The target is steroid Delta-isomerase from Gammaproteobacteria.

Target sequence: MGNARLALEASRLSGQYVEQGNKAAWLDLFADDACVQDPVGVSPLDPEGCGHTGKSAIANFWDTVIAAGDIDFTIVSSHPAGDECANVVKMVNTLAGGITMQLDMVVVYRANDLGKIVSLKAYWDFEAVQQQLS

Starting minibinder sequence: MSARERAKEYLLRILYRSIEIVRERIRAGDLDPEEVELYLKTFRERMRYIAEEYGDREAVETAEEILEELEEYRRR

Here is the predicted structure of the unmutated complex.
Amino acid sequence: MGNARLALEASRLSGQYVEQGNKAAWLDLFADDACVQDPVGVSPLDPEGCGHTGKSAIANFWDTVIAAGDIDFTIVSSHPAGDECANVVKMVNTLAGGITMQLDMVVVYRANDLGKIVSLKAYWDFEAVQQQLS
Amino acid sequence: MSARERAKEYLLRILYRSIEIVRERIRAGDLDPEEVELYLKTFRERMRYIAEEYGDREAVETAEEILEELEEYRRR
């Protein structure tokens, strides 16, 4: 069973706090040395593709990505296994001027024995989403 | 508006809004100068991407002017 149930629970709270705009509660979900990759790999939001490691970098991600818009975050299904939980997610981010981005993605959360997130990986691709909008 | 233009606008809106958020944190006393360093790195990487990928240097130059407050604060 590992930490899969802890990862599942943290993943649900993460979605709630993102929708609520609750930065402090969201940050508290992470271990001190956790890494957030959202999206995984090189992207306009992470041009080096290294992810965001540690509380300072994760707070930066919140202030420079999450906080900029109004996020609707829907967990379609959850698949806990090992020490992780993979969620199928539908997300809509709405910005000033009514510009929206919609994505369907998989987000994988790994939890430690204290129930803190040590790894968050969101699998989506900005260029793929861009090509769907015409 | 084309998909490419919508993508550029999406990235610019995030950039401008998040610079405002960080400026508000500085004015509220929520960030010390050392903490601002990481935000400046993020914003300059985003501006470089937009200038290179979309060729919109004027929008990026506008963001550079907004960043001057953060640069002065970081140097304290």

All structures here are computed, and the effects on binding are predictions that no experiment has tested.

## Variant 1: Y39F and R46P

Substituting Y39F and R46P in the binder's second helix is predicted to be deleterious. Phe39 still packs against target Asn60, Asp63 and Thr64, but has no hydroxyl to hydrogen-bond with Asp63. Pro46 touches target Pro47 and gives up the arginine's hydrogen bonds to Thr64 and the Leu45 backbone. Proline also tends to disrupt helices, so either substitution could be responsible. The starting design remains the current lead.

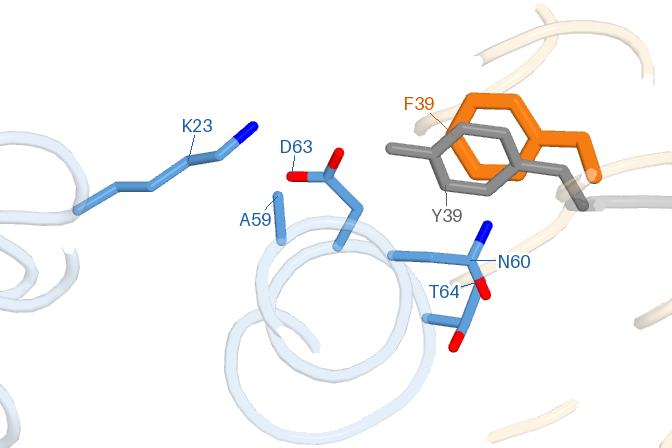
Y39F near target Asn60, Asp63 and Thr64, with the old side chain gray, the new one orange and target residues blue. The close-ups each come from a single predicted structure, whose polar contacts are dashed; the text goes by what most predictions agree on, which may be fewer bonds.

## Variant 2: L11F

L11F, in the binder's first helix, brings a predicted gain. Leucine packs against the target's loop residues Pro44 and Phe126; phenylalanine keeps these partners and also reaches Leu45 and Trp124. The larger, flat ring probably covers this hydrophobic patch more completely, outweighing the contacts that binder Arg6 loses with target Leu133 and Ser134. This variant becomes the current lead.

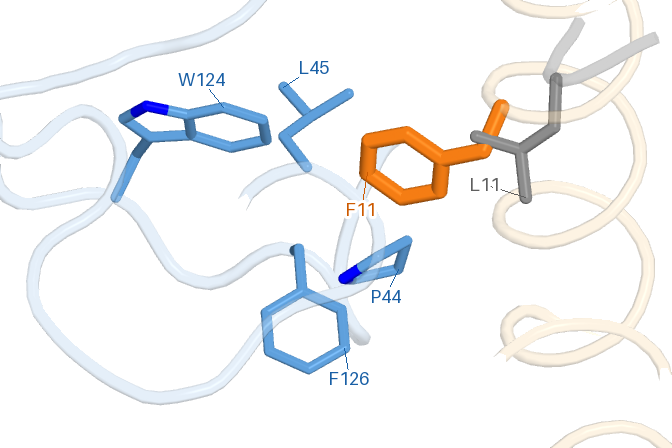
L11F with target Pro44, Leu45, Trp124 and Phe126.

## Variant 3: R6K and S18K

Combining R6K with S18K in the first helix gives a large predicted loss. No reliable binding arrangement emerges, so the new contacts cannot be described. In the current lead, Arg6 only grazes the target, while the small Ser18 sits against Thr64 on a target helix. A long, charged lysine may not fit there.

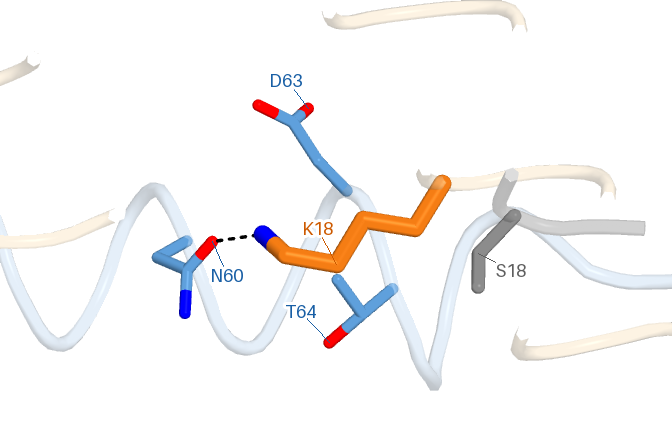
S18K near target Asn60, Asp63 and Thr64.

## Variant 4: R6L and S18K

R6L with S18K is predicted to be strongly deleterious. Again the binder's placement is uncertain. Lysine and leucine at position 6 give the same result despite their different chemistry, which casts suspicion on the shared Lys18, although losing Arg6 is also common to both variants.

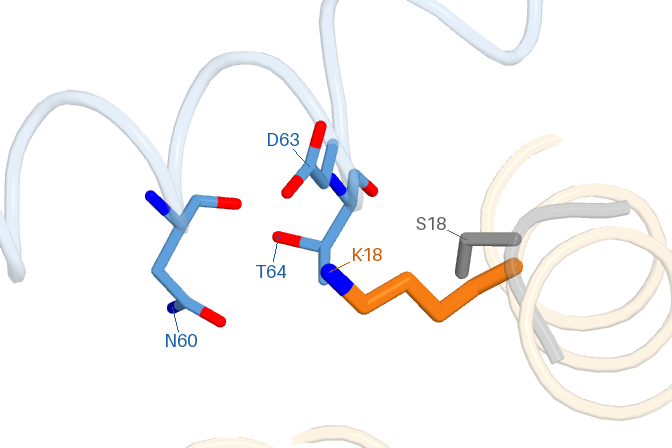
S18K near target Asn60, Asp63 and Thr64, with the variant superimposed on the earlier design's pose.

## Variant 5: A3N and I14Y

A large predicted loss follows from A3N and I14Y, both in the first helix. Binder position 3 stays at the fringe of the interface. Tyr14 retains the isoleucine's packing on target Ala68 and Leu95, adds Leu45 and Val65, and hydrogen-bonds to the Val65 backbone. These richer contacts do not explain the outcome; the bulky ring may be hard to accommodate.

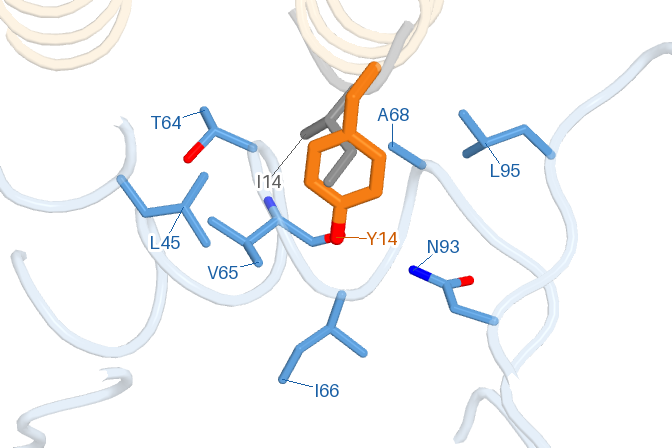
I14Y among target Leu45, Val65, Ala68 and Leu95.

## Variant 6: S18H and Y39L

The pair S18H and Y39L is predicted to be highly deleterious. His18 extends beyond the serine's contact with target Thr64, packing on Asp63 and hydrogen-bonding to Asn60 and Thr64. Leu39, however, only brushes Asn60, abandoning the tyrosine's packing and its hydrogen bond to Asp63. Binder Phe11 also loses target Trp124. Histidine apparently cannot replace what tyrosine supplies, and may itself be too large.

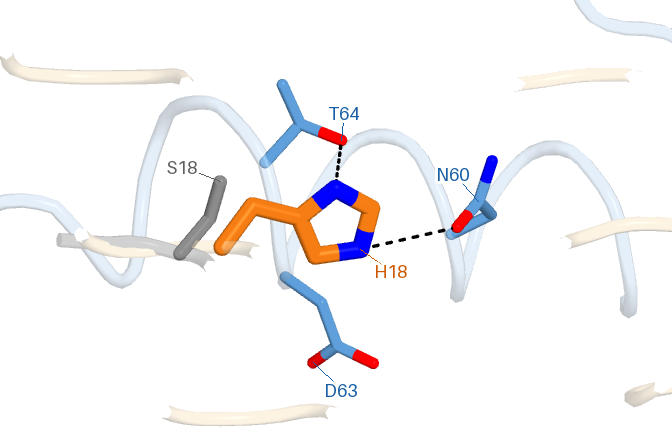
S18H with target Asn60, Asp63 and Thr64.

## Variant 7: A3Y and R46S

Introducing A3Y and R46S produces a large predicted loss. Tyr3 picks up target Ser134, but Ser46 makes no lasting contact, whereas arginine spans the target's Leu45 loop and Thr64. The binder shifts, and its Phe11 leaves target Pro44, Leu45 and Trp124. The long arginine may help hold the ring over its patch, though Tyr3 could also drive the movement.

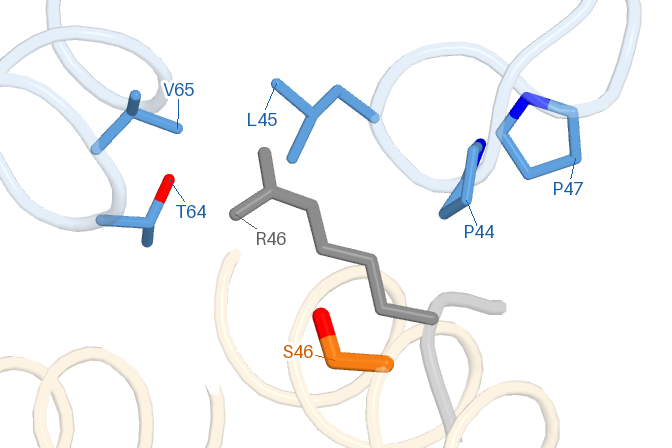
R46S near target Leu45, Pro47 and Thr64.

## Variant 8: L38M and Y54Q

Together, L38M and Y54Q in the second helix are predicted to be deleterious. Methionine packs on target Asn60 much as leucine does, while Gln54 nearly loses the tyrosine's contact with target Pro44. Aromatic rings pack well against proline, so the missing ring is a plausible cause, though its effect is not isolated.

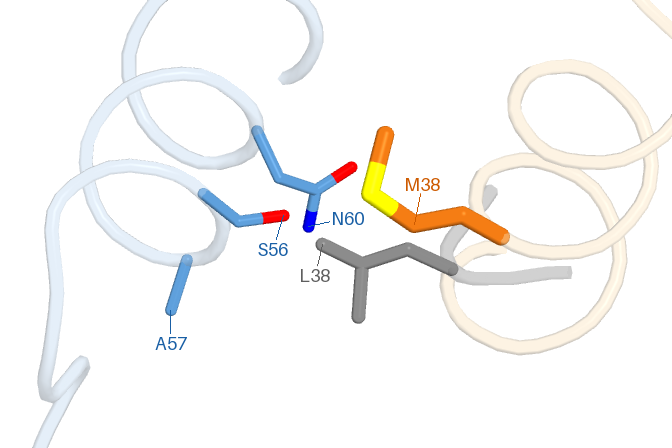
L38M near target Ser56, Ala57 and Asn60.

## Variant 9: E34H

E34H, in the second helix, is predicted to be neutral. Neither glutamate nor histidine engages the target persistently here, which probably explains why removing the negative charge matters little. The current lead still carries only L11F.

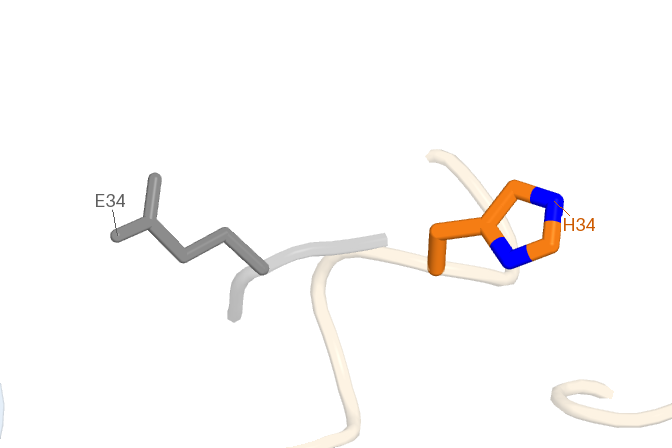
E34H with the old binder superimposed on the new pose and no target residue close enough to be drawn.

## Variant 10: F43N

On its own, F43N in the second helix causes a predicted loss. Phenylalanine packs on target Thr64, which the smaller, polar asparagine hardly reaches, and binder Tyr39 loses its packing on Thr64 too. The ring may therefore support neighboring side chains as well as touching the target.

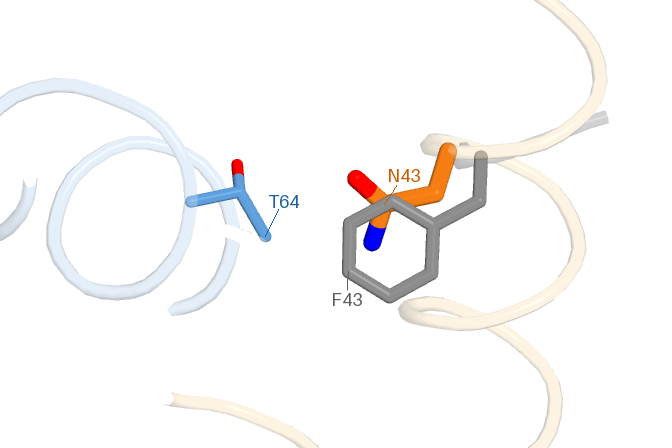
F43N beside target Thr64.

## Variant 11: R4F and R13K

R4F and R13K, in the first helix, are predicted to be beneficial. Binder position 4 has no stable target contact before or after. Lys13 keeps the arginine's packing on Leu95 and Ile99 of the target's strands but drops its hydrogen bond to the Ala96 backbone. Elsewhere, binder Glu34 gains a hydrogen bond to target Ser56, while binder Arg46 loses its bond to the Leu45 backbone. The contacts offer no clear explanation, and neither substitution can take sole credit. Both join L11F in the current lead.

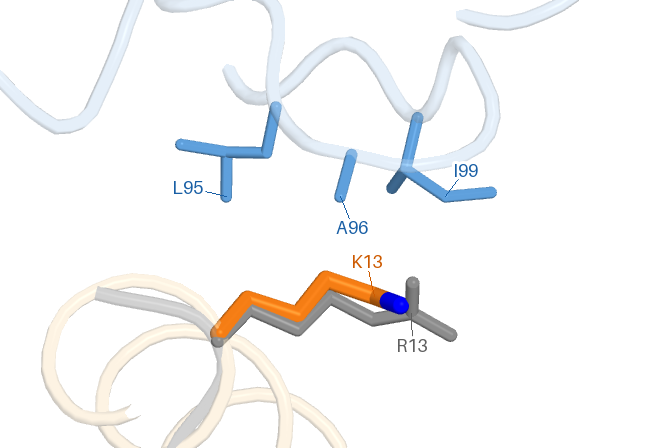
R13K with target Leu95, Ala96 and Ile99.

## Variant 12: E34Q

The predicted effect of E34Q is neutral. Glutamine preserves both the packing and the hydrogen bond that glutamate now makes with target Ser56. A serine hydroxyl can pair with an amide or a carboxylate, so the charge appears unnecessary. The current lead keeps Glu34.

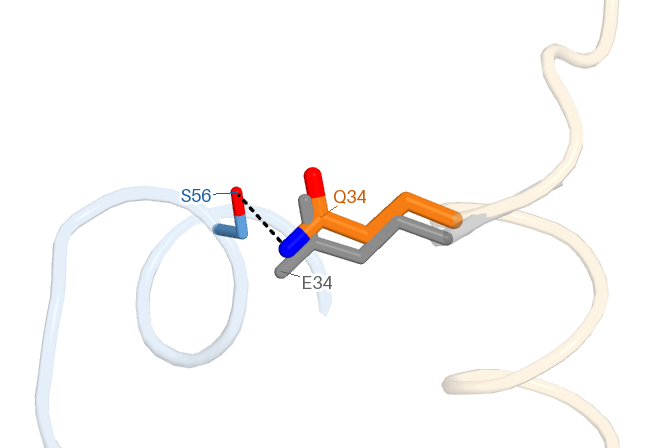
E34Q beside target Ser56.

## Variant 13: F43I and R46Q

With F43I and R46Q, the design suffers a large predicted loss. Phe43 only grazes target Thr64 in the current lead, and isoleucine loses even that. Gln46 still hydrogen-bonds to the Thr64 backbone, but lacks the arginine's bond to that residue's side chain and its packing on target Leu45 and Pro47. Glutamine seems too short to engage helix and loop together.

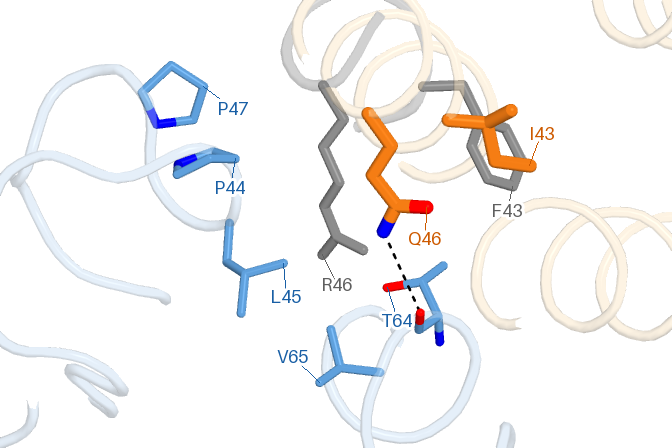
R46Q and F43I with target Leu45, Pro47 and Thr64.

## Variant 14: Y39F and R46Q

Pairing Y39F with R46Q is predicted to be strongly deleterious. Phe39 keeps its packing but forfeits the hydrogen bond to target Asp63, and Gln46 merely skims the surface that arginine grips. Every replacement of Arg46 so far accompanies a predicted loss, suggesting that it matters, although each comes with another substitution.

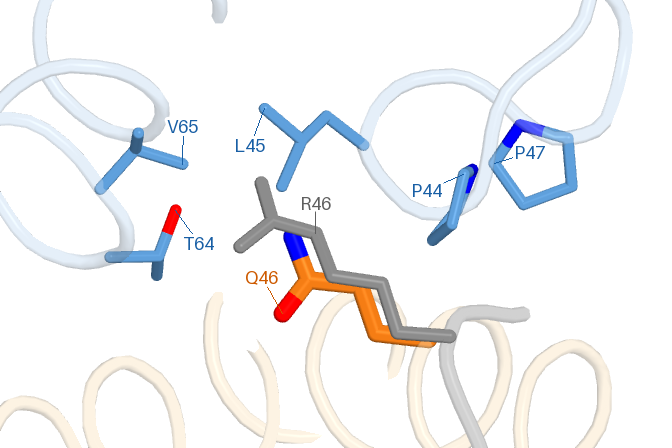
R46Q near target Pro44, Leu45, Thr64 and Val65.

## Variant 15: A3P and R17N

A3P with R17N is predicted to be neutral. Pro3, like alanine, only brushes target Glu127, and proline is often tolerated near the start of a helix. Asn17 maintains the arginine's packing on target Ala68 and adds a hydrogen bond to its backbone, with no evident net benefit. Neither substitution is carried forward.

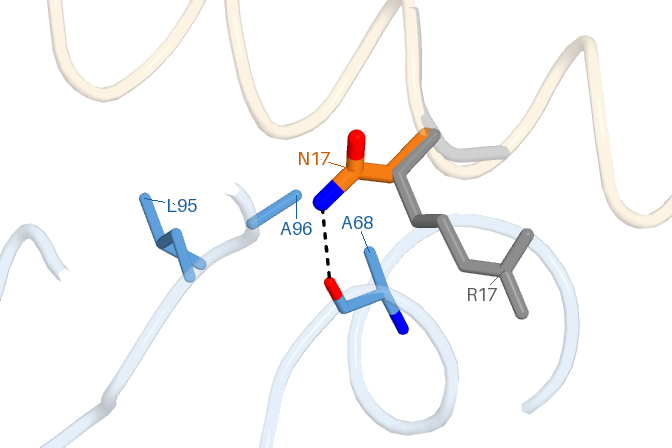
R17N near target Ala68, Leu95 and Ala96.

## Variant 16: L38M and Y49F

The second-helix substitutions L38M and Y49F lead to a large predicted loss. Met38 keeps target Asn60 but loses the leucine's contact with Ser56, and binder Glu34 also leaves Ser56. Phe49 retains the tyrosine's packing on target Ser43, Pro44 and Pro47 and adds Val42 and Phe126. The contacts poorly explain so large an effect, though methionine at position 38 has now appeared in another unfavorable pair.

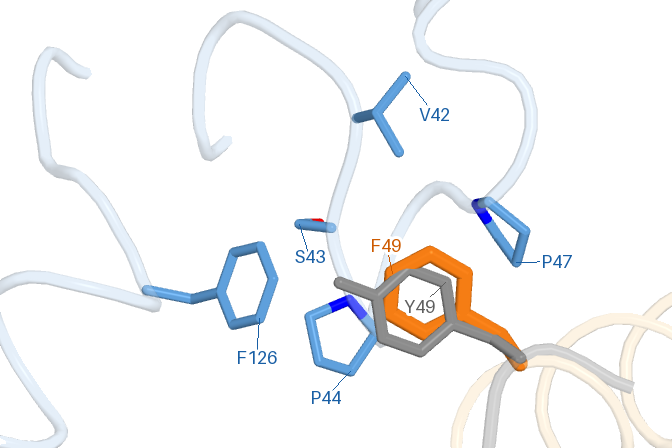
Y49F with target Val42, Ser43, Pro44, Pro47 and Phe126.

## Variant 17: Y10N and I14H

Making Y10N and I14H in the first helix is predicted to be highly deleterious. Tyr10 hydrogen-bonds to target Asn93 and packs on Leu95, Met101, Leu103 and Val129. Asparagine loses the bond, Leu103 and Val129, while picking up Leu133. His14 adds target Leu95 to the isoleucine's contact with Ala68, but binder Phe11 loses target Pro44 and Leu45. Both new side chains are probably too polar for this largely hydrophobic surface.

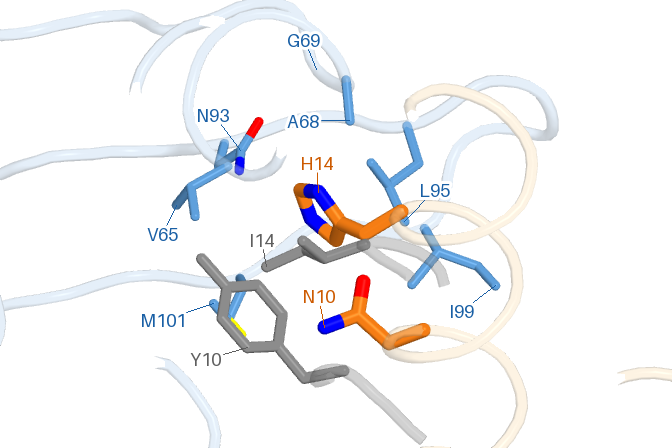
Y10N and I14H among target Ala68, Asn93, Leu95 and Met101.

## The final design

The best design overall is variant 11, carrying R4F, L11F and R13K. It shows a large predicted gain over the start, and its interface is modeled with confidence.

Final sequence: MSAFERAKEYFLKILYRSIEIVRERIRAGDLDPEEVELYLKTFRERMRYIAEEYGDREAVETAEEILEELEEYRRR

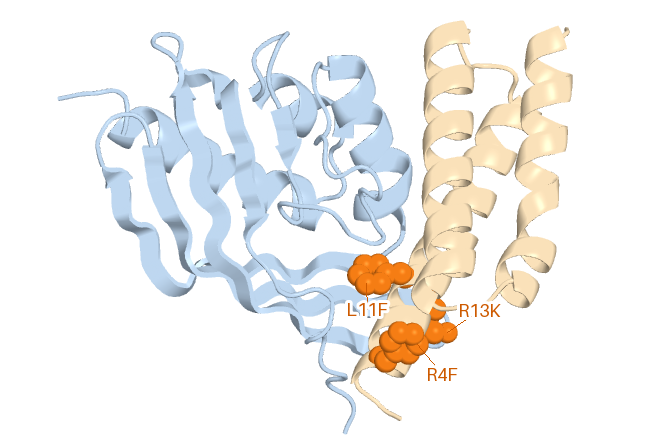
The final complex, with the target pale blue, the binder pale orange and side chains that differ from the start as orange spheres.

The predictions favor aromatic residues against the target's hydrophobic loops and strands. The clearest case is binder Phe11, which covers target Pro44, Leu45, Trp124 and Phe126. Binder Tyr10 combines packing on the strands with a hydrogen bond to target Asn93, and binder Tyr49 and Tyr54 rest on target Pro44. Lysine at binder position 13 suffices to pack on target Leu95 and Ile99.

Along the target's helix, the predictions favor side chains that both pack and hydrogen-bond: binder Tyr39 at Asp63, and the long binder Arg46 linking Thr64 to the Leu45 and Pro47 loop. Binder Arg25 keeps a salt bridge to Asp63, though no variant tests it. The binder also appears best served by a small residue at 18, isoleucine at 14, leucine at 38 and phenylalanine at 43, while positions 3, 17 and 34 tolerate some change.

The changes to avoid, by these predictions, are shortening Arg46, enlarging Ser18, putting polar rings at 14 and stripping the interface tyrosines of their rings or hydroxyls. Most of these warnings rest on paired substitutions, so they are less certain than the predicted preference for phenylalanine at binder positions 11 and 43.